# Redesigning a Minibinder for Serine Acetyltransferase

The target is serine acetyltransferase from Bacillales, possibly one domain of it.

Target sequence: MKDIIKIFIPFIGRCEKIRFLVGVQSTAAEKKLYILMKIINALIYKKFNCDISPYASIGKNITFPHPIGIVIGEGVHIGNNVTIYQNVTIGRVKEEIPVYPFIEDNVTVYSNSIIIGGCVVKRGCTIGAHSLVASDTREDSAWVGIPARCVKDYKRKNIEYE

Starting binder: DFLEKLEARFEEALKKMEDADVNDEDDLRRMKDDGYRSLIALGRLVANNPDLTSEVRARALEKFKRFFKRMREIIREKRAKLR

The structures and effects described here are computed by a structure prediction model, not measured, and real binding may differ.

## 1. Positions 25, 37 and 76

Does mutating the binder's E to P at position 25, R to K at 37 and R to E at 76 reduce its affinity for the target? Yes, affinity is predicted to decrease, so the starting design remains the running best. On helix 2, position 25 has no steady target contact before or after, and K37 keeps R37's contact with the target's F102 and its salt bridge with E104. The clearer change is on helix 3. R76 hydrogen-bonds to the backbone of the target's E30, whereas E76 loses that bond and sits close to E30 with the same negative charge. That repulsion probably contributes.

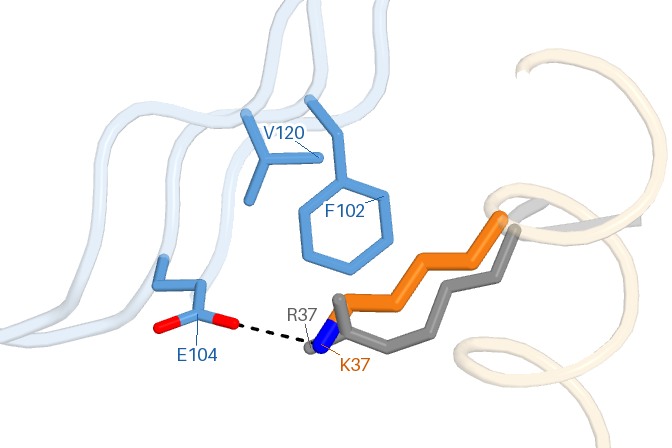
Close-up of R to K at position 37, with the old side chain in gray, the new one in orange and the target's F102, E104 and V120 in blue. The close-ups each come from a single predicted structure, whose polar contacts are dashed; the text follows the consensus of the predictions, so the two can differ.

## 2. Positions 33 and 40

Will D to H at position 33 and I to K at 40 let the binder engage the target more strongly? No, far less strongly by prediction, and the starting design stays in place. Both residues are on helix 2. D33 hydrogen-bonds to the target's H77 and touches F102, while I40 lies against F102 and G118. The model can't place the variant reliably, so its new contacts are unknown. One likely problem is K40, which brings a positive charge to a spot where a nonpolar side chain had been resting against F102.

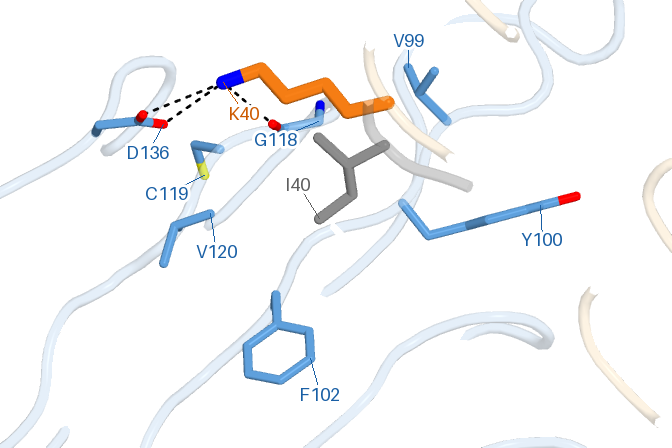
Close-up of I to K at position 40, with the target's V99, Y100, F102, G118, C119, V120 and D136.

## 3. Positions 25, 44, 68 and 72

Does the variant with E to Y at position 25, R to Q at 44, F to I at 68 and R to K at 72 hold on to the target more tightly? Seemingly not; its grip is predicted to loosen greatly, and the running best is unchanged. On helix 2, R44 forms a salt bridge with the target's D136 and a hydrogen bond to the backbone of G118. On helix 3, F68 covers E74 and G75, and R72 touches Y55. No dependable arrangement emerges for the variant. Q44 has no charge, so it can't keep the salt bridge, which may be part of the loss.

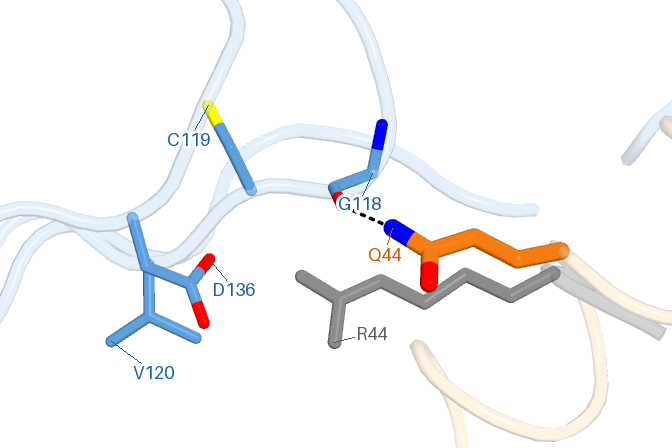
Close-up of R to Q at position 44, with the target's G118, C119, V120 and D136.

## 4. Positions 25, 37, 44 and 64

Do E to Q at position 25, R to W at 37, R to K at 44 and F to W at 64 weaken or strengthen binding to the target? They weaken it greatly, the model predicts, and the starting design is kept. W37 has no charge with which to replace R37's salt bridge to the target's E104, a plausible cost. K44 does keep a positive charge near D136, and W64 is still aromatic where F64 sat against P98. The variant's pose is too uncertain to show what any of the four residues now does, so the blame can't be divided.

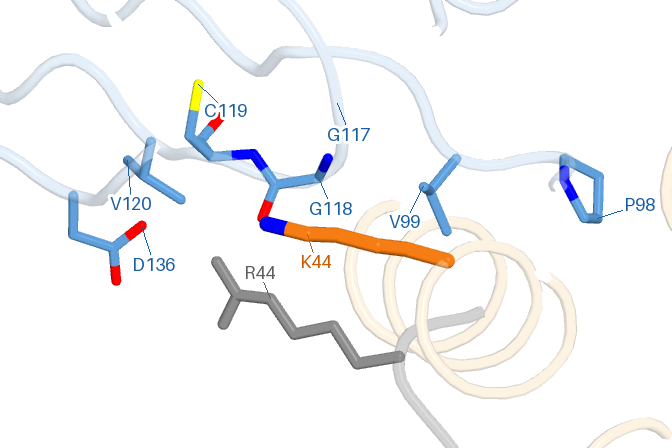
Close-up of R to K at position 44, the variant laid onto the earlier design's pose, with the target's P98, V99, G117, G118, C119, V120 and D136.

## 5. Positions 6 and 40

Do L to V at position 6 and I to H at 40 reduce the binder's affinity for the target? Yes, they are predicted to reduce it, and the starting design is still the running best. Position 6, on helix 1, has no steady target contact either way. H40 stays against the target's F102 and G118 and adds a hydrogen bond to G118's backbone. Elsewhere, the binder's K32 gains a salt bridge with E30, but R29 loses one with D105 and D33 leaves F102. Gains and losses are mixed, and the contacts don't clearly explain the result.

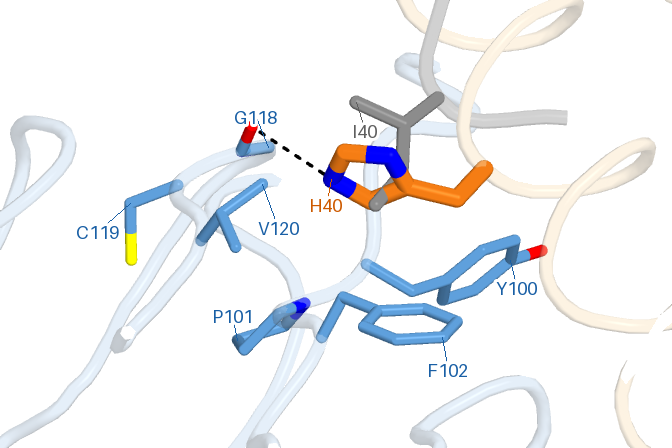
Close-up of I to H at position 40, with the target's Y100, P101, F102, G118, C119 and V120.

## 6. Positions 39, 40, 61 and 76

If the variant with L to F at position 39, I to H at 40, L to Y at 61 and R to S at 76 were made, would it lose grip on the target? No, its grip is expected to tighten, and it becomes the running best. F39 now covers the target's G75 and Y100, where L39 had only slight contact with V99. H40 hydrogen-bonds to the backbones of Y100, G118 and C119, and Y61 reaches I97 as well as P98. S76 keeps the hydrogen bond to E30's backbone while removing a positive charge from beside K32, which may help. The four mutations came together, so none can claim the gain.

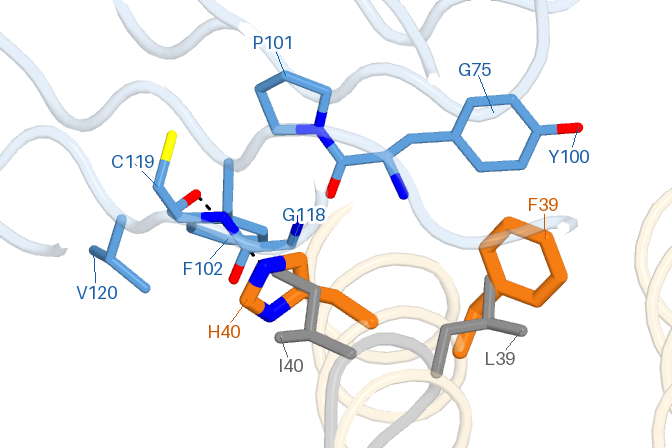
Close-up of I to H at position 40 and L to F at 39, with the target's G75, Y100, P101, F102, G118, C119 and V120.

## 7. Positions 39, 68, 75 and 79

Does changing F to Y at positions 39 and 68, I to V at 75 and R to Q at 79 reduce the binder's affinity for the target? Yes, affinity is predicted to fall sharply, and round 6's design stays the running best. Y39 gains a hydrogen bond to the backbone of the target's P98 but leaves G75 and Y100. Y68 bonds to E74's backbone yet no longer touches Y55. On helix 3, V75 loses I75's contact with E30. Q79, being uncharged, can't keep R79's salt bridge with E30, a likely share of the cost.

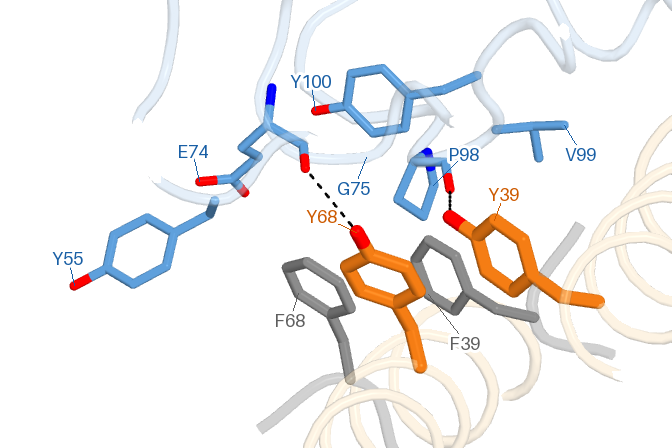
Close-up of F to Y at positions 68 and 39, with the target's Y55, E74, G75, P98, V99 and Y100.

## 8. Positions 44, 68, 72 and 76

Will R to K at position 44, F to I at 68, R to I at 72 and S to F at 76 let the binder engage the target more strongly? No, far less strongly, according to the model, and the running best stands. The residues replaced had held the target's D136 and G118 (R44), Y55, E74 and G75 (F68), Y55 again (R72), and E30's backbone and K32 (S76). The variant's own contacts can't be read with any trust. F76 has no side-chain group able to make S76's hydrogen bond, which may matter here.

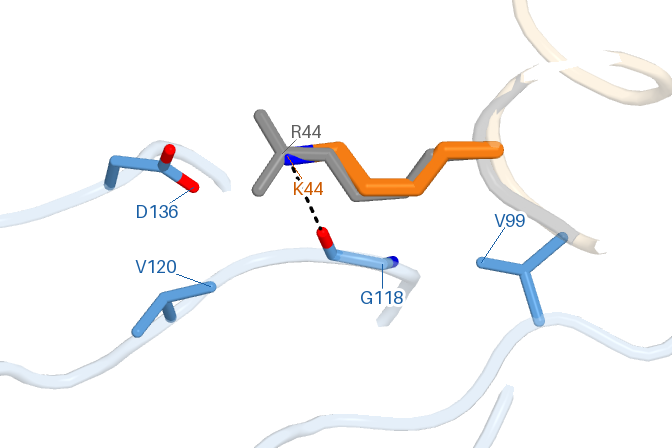
Close-up of R to K at position 44, with the target's V99, G118, V120 and D136.

## 9. Positions 29 and 61

Does the variant with R to E at position 29 and Y to L at 61 hold on to the target more tightly? Seemingly not; its grip is predicted to loosen, and the running best is retained. E29 still rests on the target's K60 and removes a clash of like charges, so that contact alone doesn't explain the drop. L61 keeps P98 but exchanges I97 for E96. Meanwhile, the binder's K32 loses its salt bridge with E30 and D33 leaves H77. The lost salt bridge is a reasonable suspect.

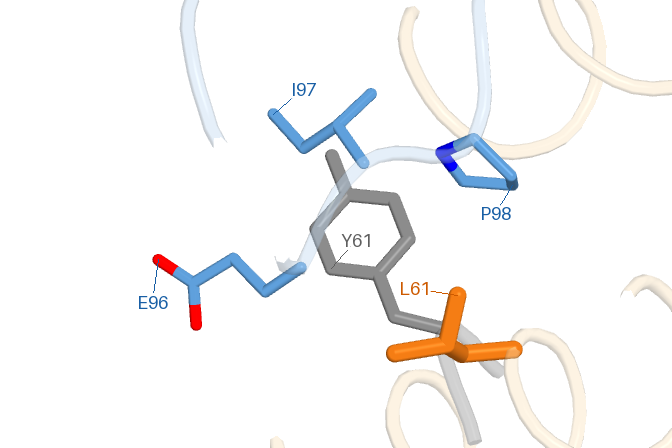
Close-up of Y to L at position 61, with the target's E96, I97 and P98.

## 10. Positions 28 and 33

Do L to F at position 28 and D to T at 33 weaken or strengthen binding to the target? They are predicted to strengthen it, and the variant becomes the running best. F28, on helix 2, settles against the target's E30, which L28 had hardly reached; its larger side chain probably helps it get there. T33 stays in contact with H77, as D33 was, but without the negative charge. Elsewhere, the binder's K32 gains S57, while F39 loses Y100. The two mutations weren't separated, so the credit is shared.

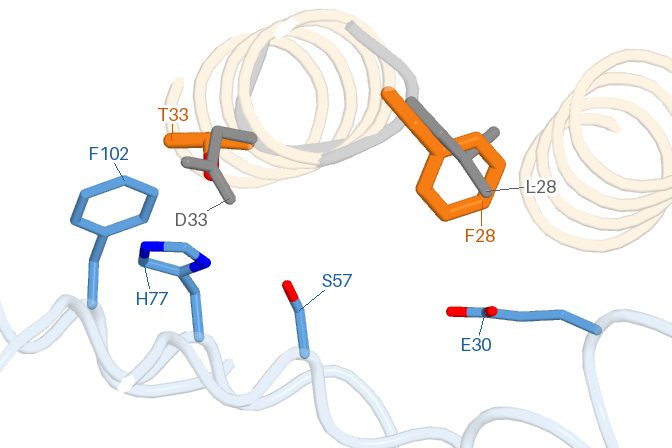
Close-up of D to T at position 33 and L to F at 28, with the target's E30, S57, H77 and F102.

## 11. Positions 36 and 72

Do Y to F at position 36 and R to F at 72 reduce the binder's affinity for the target? No, they are predicted to leave it about as it is, and round 10's design is carried forward. F36 gives up Y36's hydrogen bond to the backbone of the target's Y55, but keeps S57, G75 and H77 and adds V76. F72 still touches Y55 and now also A29 and E30. The extra contacts may offset the lost hydrogen bond.

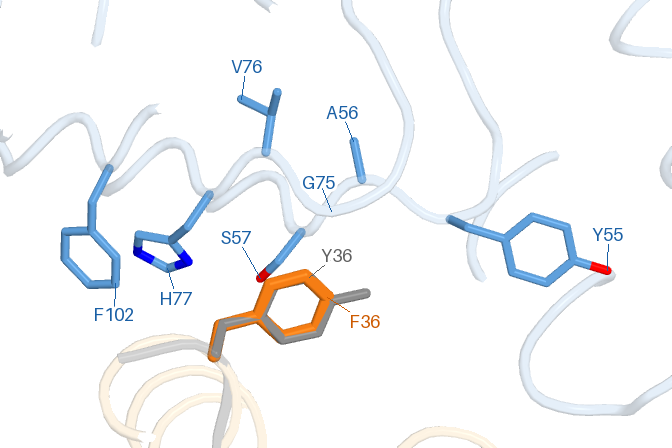
Close-up of Y to F at position 36, with the target's Y55, A56, S57, G75, V76, H77 and F102.

## 12. Positions 40, 49 and 64

If the variant with H to M at position 40, N to D at 49 and F to V at 64 were made, would it lose grip on the target? No, its grip is expected to tighten, and it becomes the running best. M40 gives up H40's hydrogen bonds to the target's backbone but stays on F102 and G118 and adds V120. A nonpolar side chain plausibly suits those neighbors. V64 keeps P98 and loses Y100, while position 49, in a loop, has no steady target contact. The share due to each mutation remains unknown.

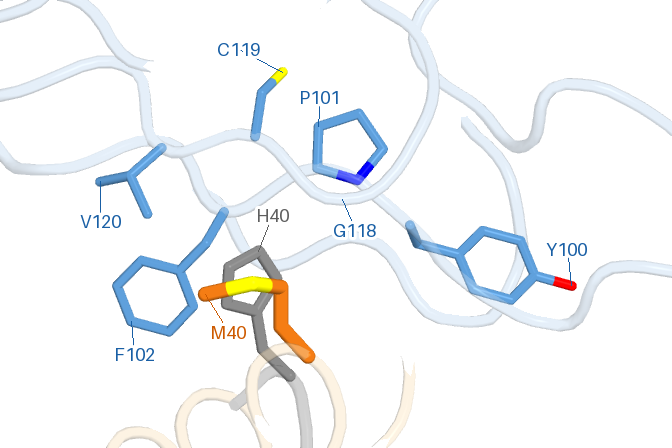
Close-up of H to M at position 40, with the target's Y100, P101, F102, G118, C119 and V120.

## 13. Positions 33, 36, 68 and 72

Does mutating T to I at position 33, Y to N at 36, F to V at 68 and R to M at 72 reduce the binder's affinity for the target? Yes, a large decrease is predicted, and round 12's design stays the running best. Y36 had touched the target's S57, G75, V76 and H77 and bonded to Y55's backbone. N36 is smaller and has no aromatic ring to cover that area, a likely weakness. The variant's placement is unclear, and three other contact residues changed alongside it.

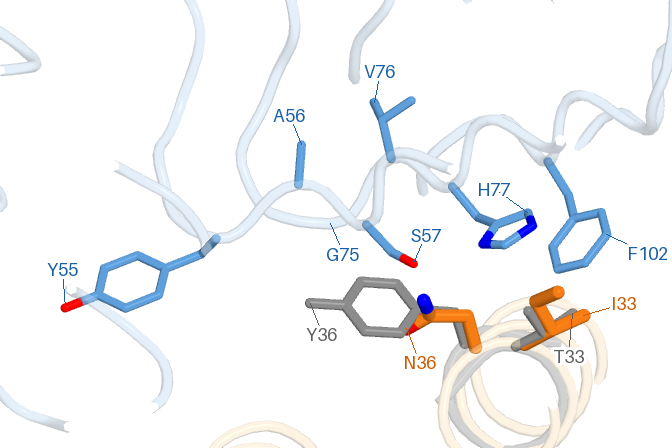
Close-up of Y to N at position 36 and T to I at 33, the variant laid onto the earlier design's pose, with the target's Y55, A56, S57, G75, V76, H77 and F102.

## 14. Positions 26, 44, 68 and 79

Will D to S at position 26, R to F at 44, F to L at 68 and R to E at 79 let the binder engage the target more strongly? No, far less strongly by prediction, so the running best holds. Three salt bridges lose their binder partner: D26 with the target's K60, R44 with D136, and R79 with E30. E79 would even face E30 with a matching negative charge, which probably hurts. No trustworthy pose shows what forms instead.

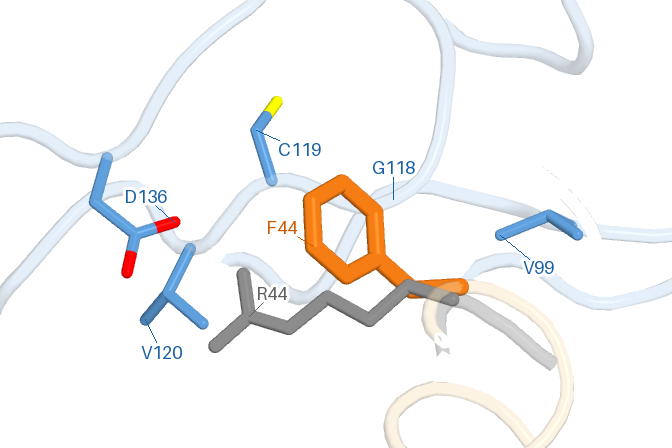
Close-up of R to F at position 44, the variant laid onto the earlier design's pose, with the target's V99, G118, C119, V120 and D136.

## 15. Positions 36 and 44

Does the variant with Y to E at position 36 and R to Q at 44 hold on to the target more tightly? Seemingly not; its grip is predicted to loosen greatly, and the running best is kept. This time the contacts can be read. E36 hydrogen-bonds to the target's S57 and H77, but Y36's broad contact is gone. Q44 keeps the bond to G118's backbone and replaces the salt bridge to D136 with a hydrogen bond. Hydrogen bonds alone seem not to make up for the lost ring and charge.

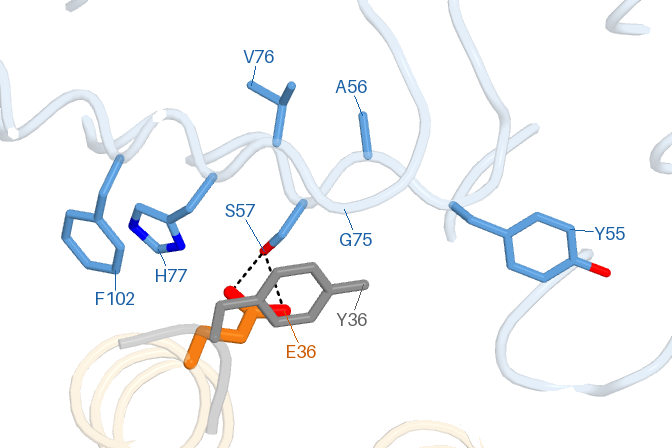
Close-up of Y to E at position 36, with the target's Y55, A56, S57, G75, V76, H77 and F102.

## 16. Positions 29, 33, 61 and 79

Do R to L at position 29, T to I at 33, Y to A at 61 and R to F at 79 weaken or strengthen binding to the target? They weaken it greatly, the model predicts, and nothing is carried forward. R29 had bonded to the backbone of the target's I58, and R79 had paired with E30; neither L nor F can do the same. A61 is also much too small to cover I97 and P98 as Y61 did. The loss of polar and charged partners is a likely factor, though the variant's pose is unresolved.

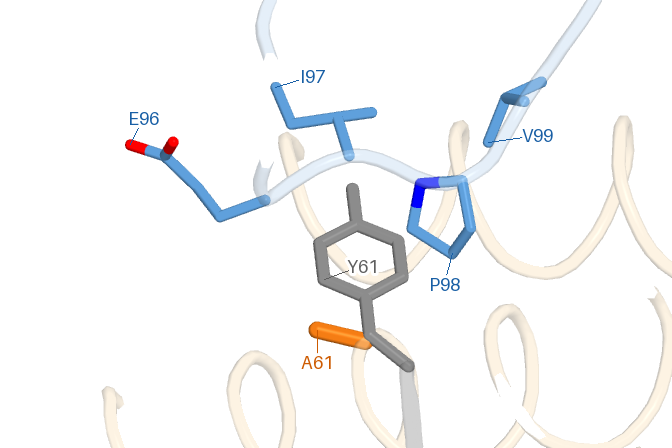
Close-up of Y to A at position 61, the variant laid onto the earlier design's pose, with the target's E96, I97, P98 and V99.

## 17. Positions 32, 36 and 61

Do K to Y at position 32, Y to T at 36 and Y to W at 61 reduce the binder's affinity for the target? Yes, they are predicted to reduce it greatly, and round 12's design remains the running best. Y32 lacks the positive charge that K32 used to pair with the target's E30, and T36 lacks Y36's ring; either could contribute. W61 is aromatic like Y61, but its fit against I97 and P98 can't be judged without a reliable pose.

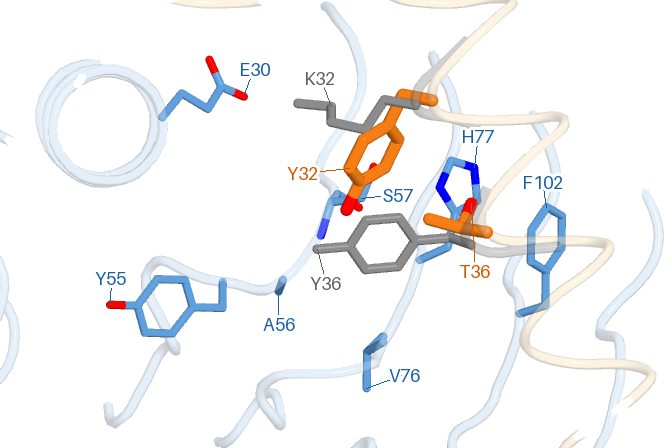
Close-up of Y to T at position 36 and K to Y at 32, the variant laid onto the earlier design's pose, with the target's E30, Y55, A56, S57, V76, H77 and F102.

## What this target wants from a binder

The overall best is round 12's design, predicted to bind far more strongly than the start. It carries F28, T33, F39, M40, D49, Y61, V64 and S76.

Final binder: DFLEKLEARFEEALKKMEDADVNDEDDFRRMKTDGYRSFMALGRLVANDPDLTSEVRARAYEKVKRFFKRMREIISEKRAKLR

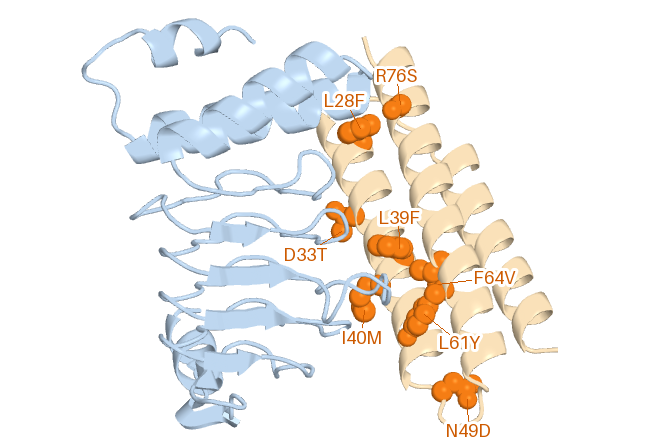
The whole final complex, with the target in pale blue, the binder in pale orange and the side chains that differ from the start as orange spheres.

The predictions favor a positive charge at both ends of the interface: R44 facing the target's D136 and G118, and R79 facing E30. Every replacement at either position came with a large predicted loss, even K at 44, though always alongside other mutations. K32 also appears useful for pairing with E30.

Between those ends, they favor aromatic side chains at 36, 39 and 68. At 36, F is tolerated in company with F72, while N, E and T accompany large losses. F is the best choice seen at 39 and 68, where even Y fares badly in a shared change. Y at 61 suits I97 and P98 better than the L, A or W variants, again with doubt about each one's share.

Position 40 favors a nonpolar side chain such as M against F102, G118 and V120; H gives mixed results and K looks poor. Small T at 33 and S at 76 belong to the best design. What the predictions advise against is a negative charge near E30, and giving up broad contact or a salt bridge for hydrogen bonds alone.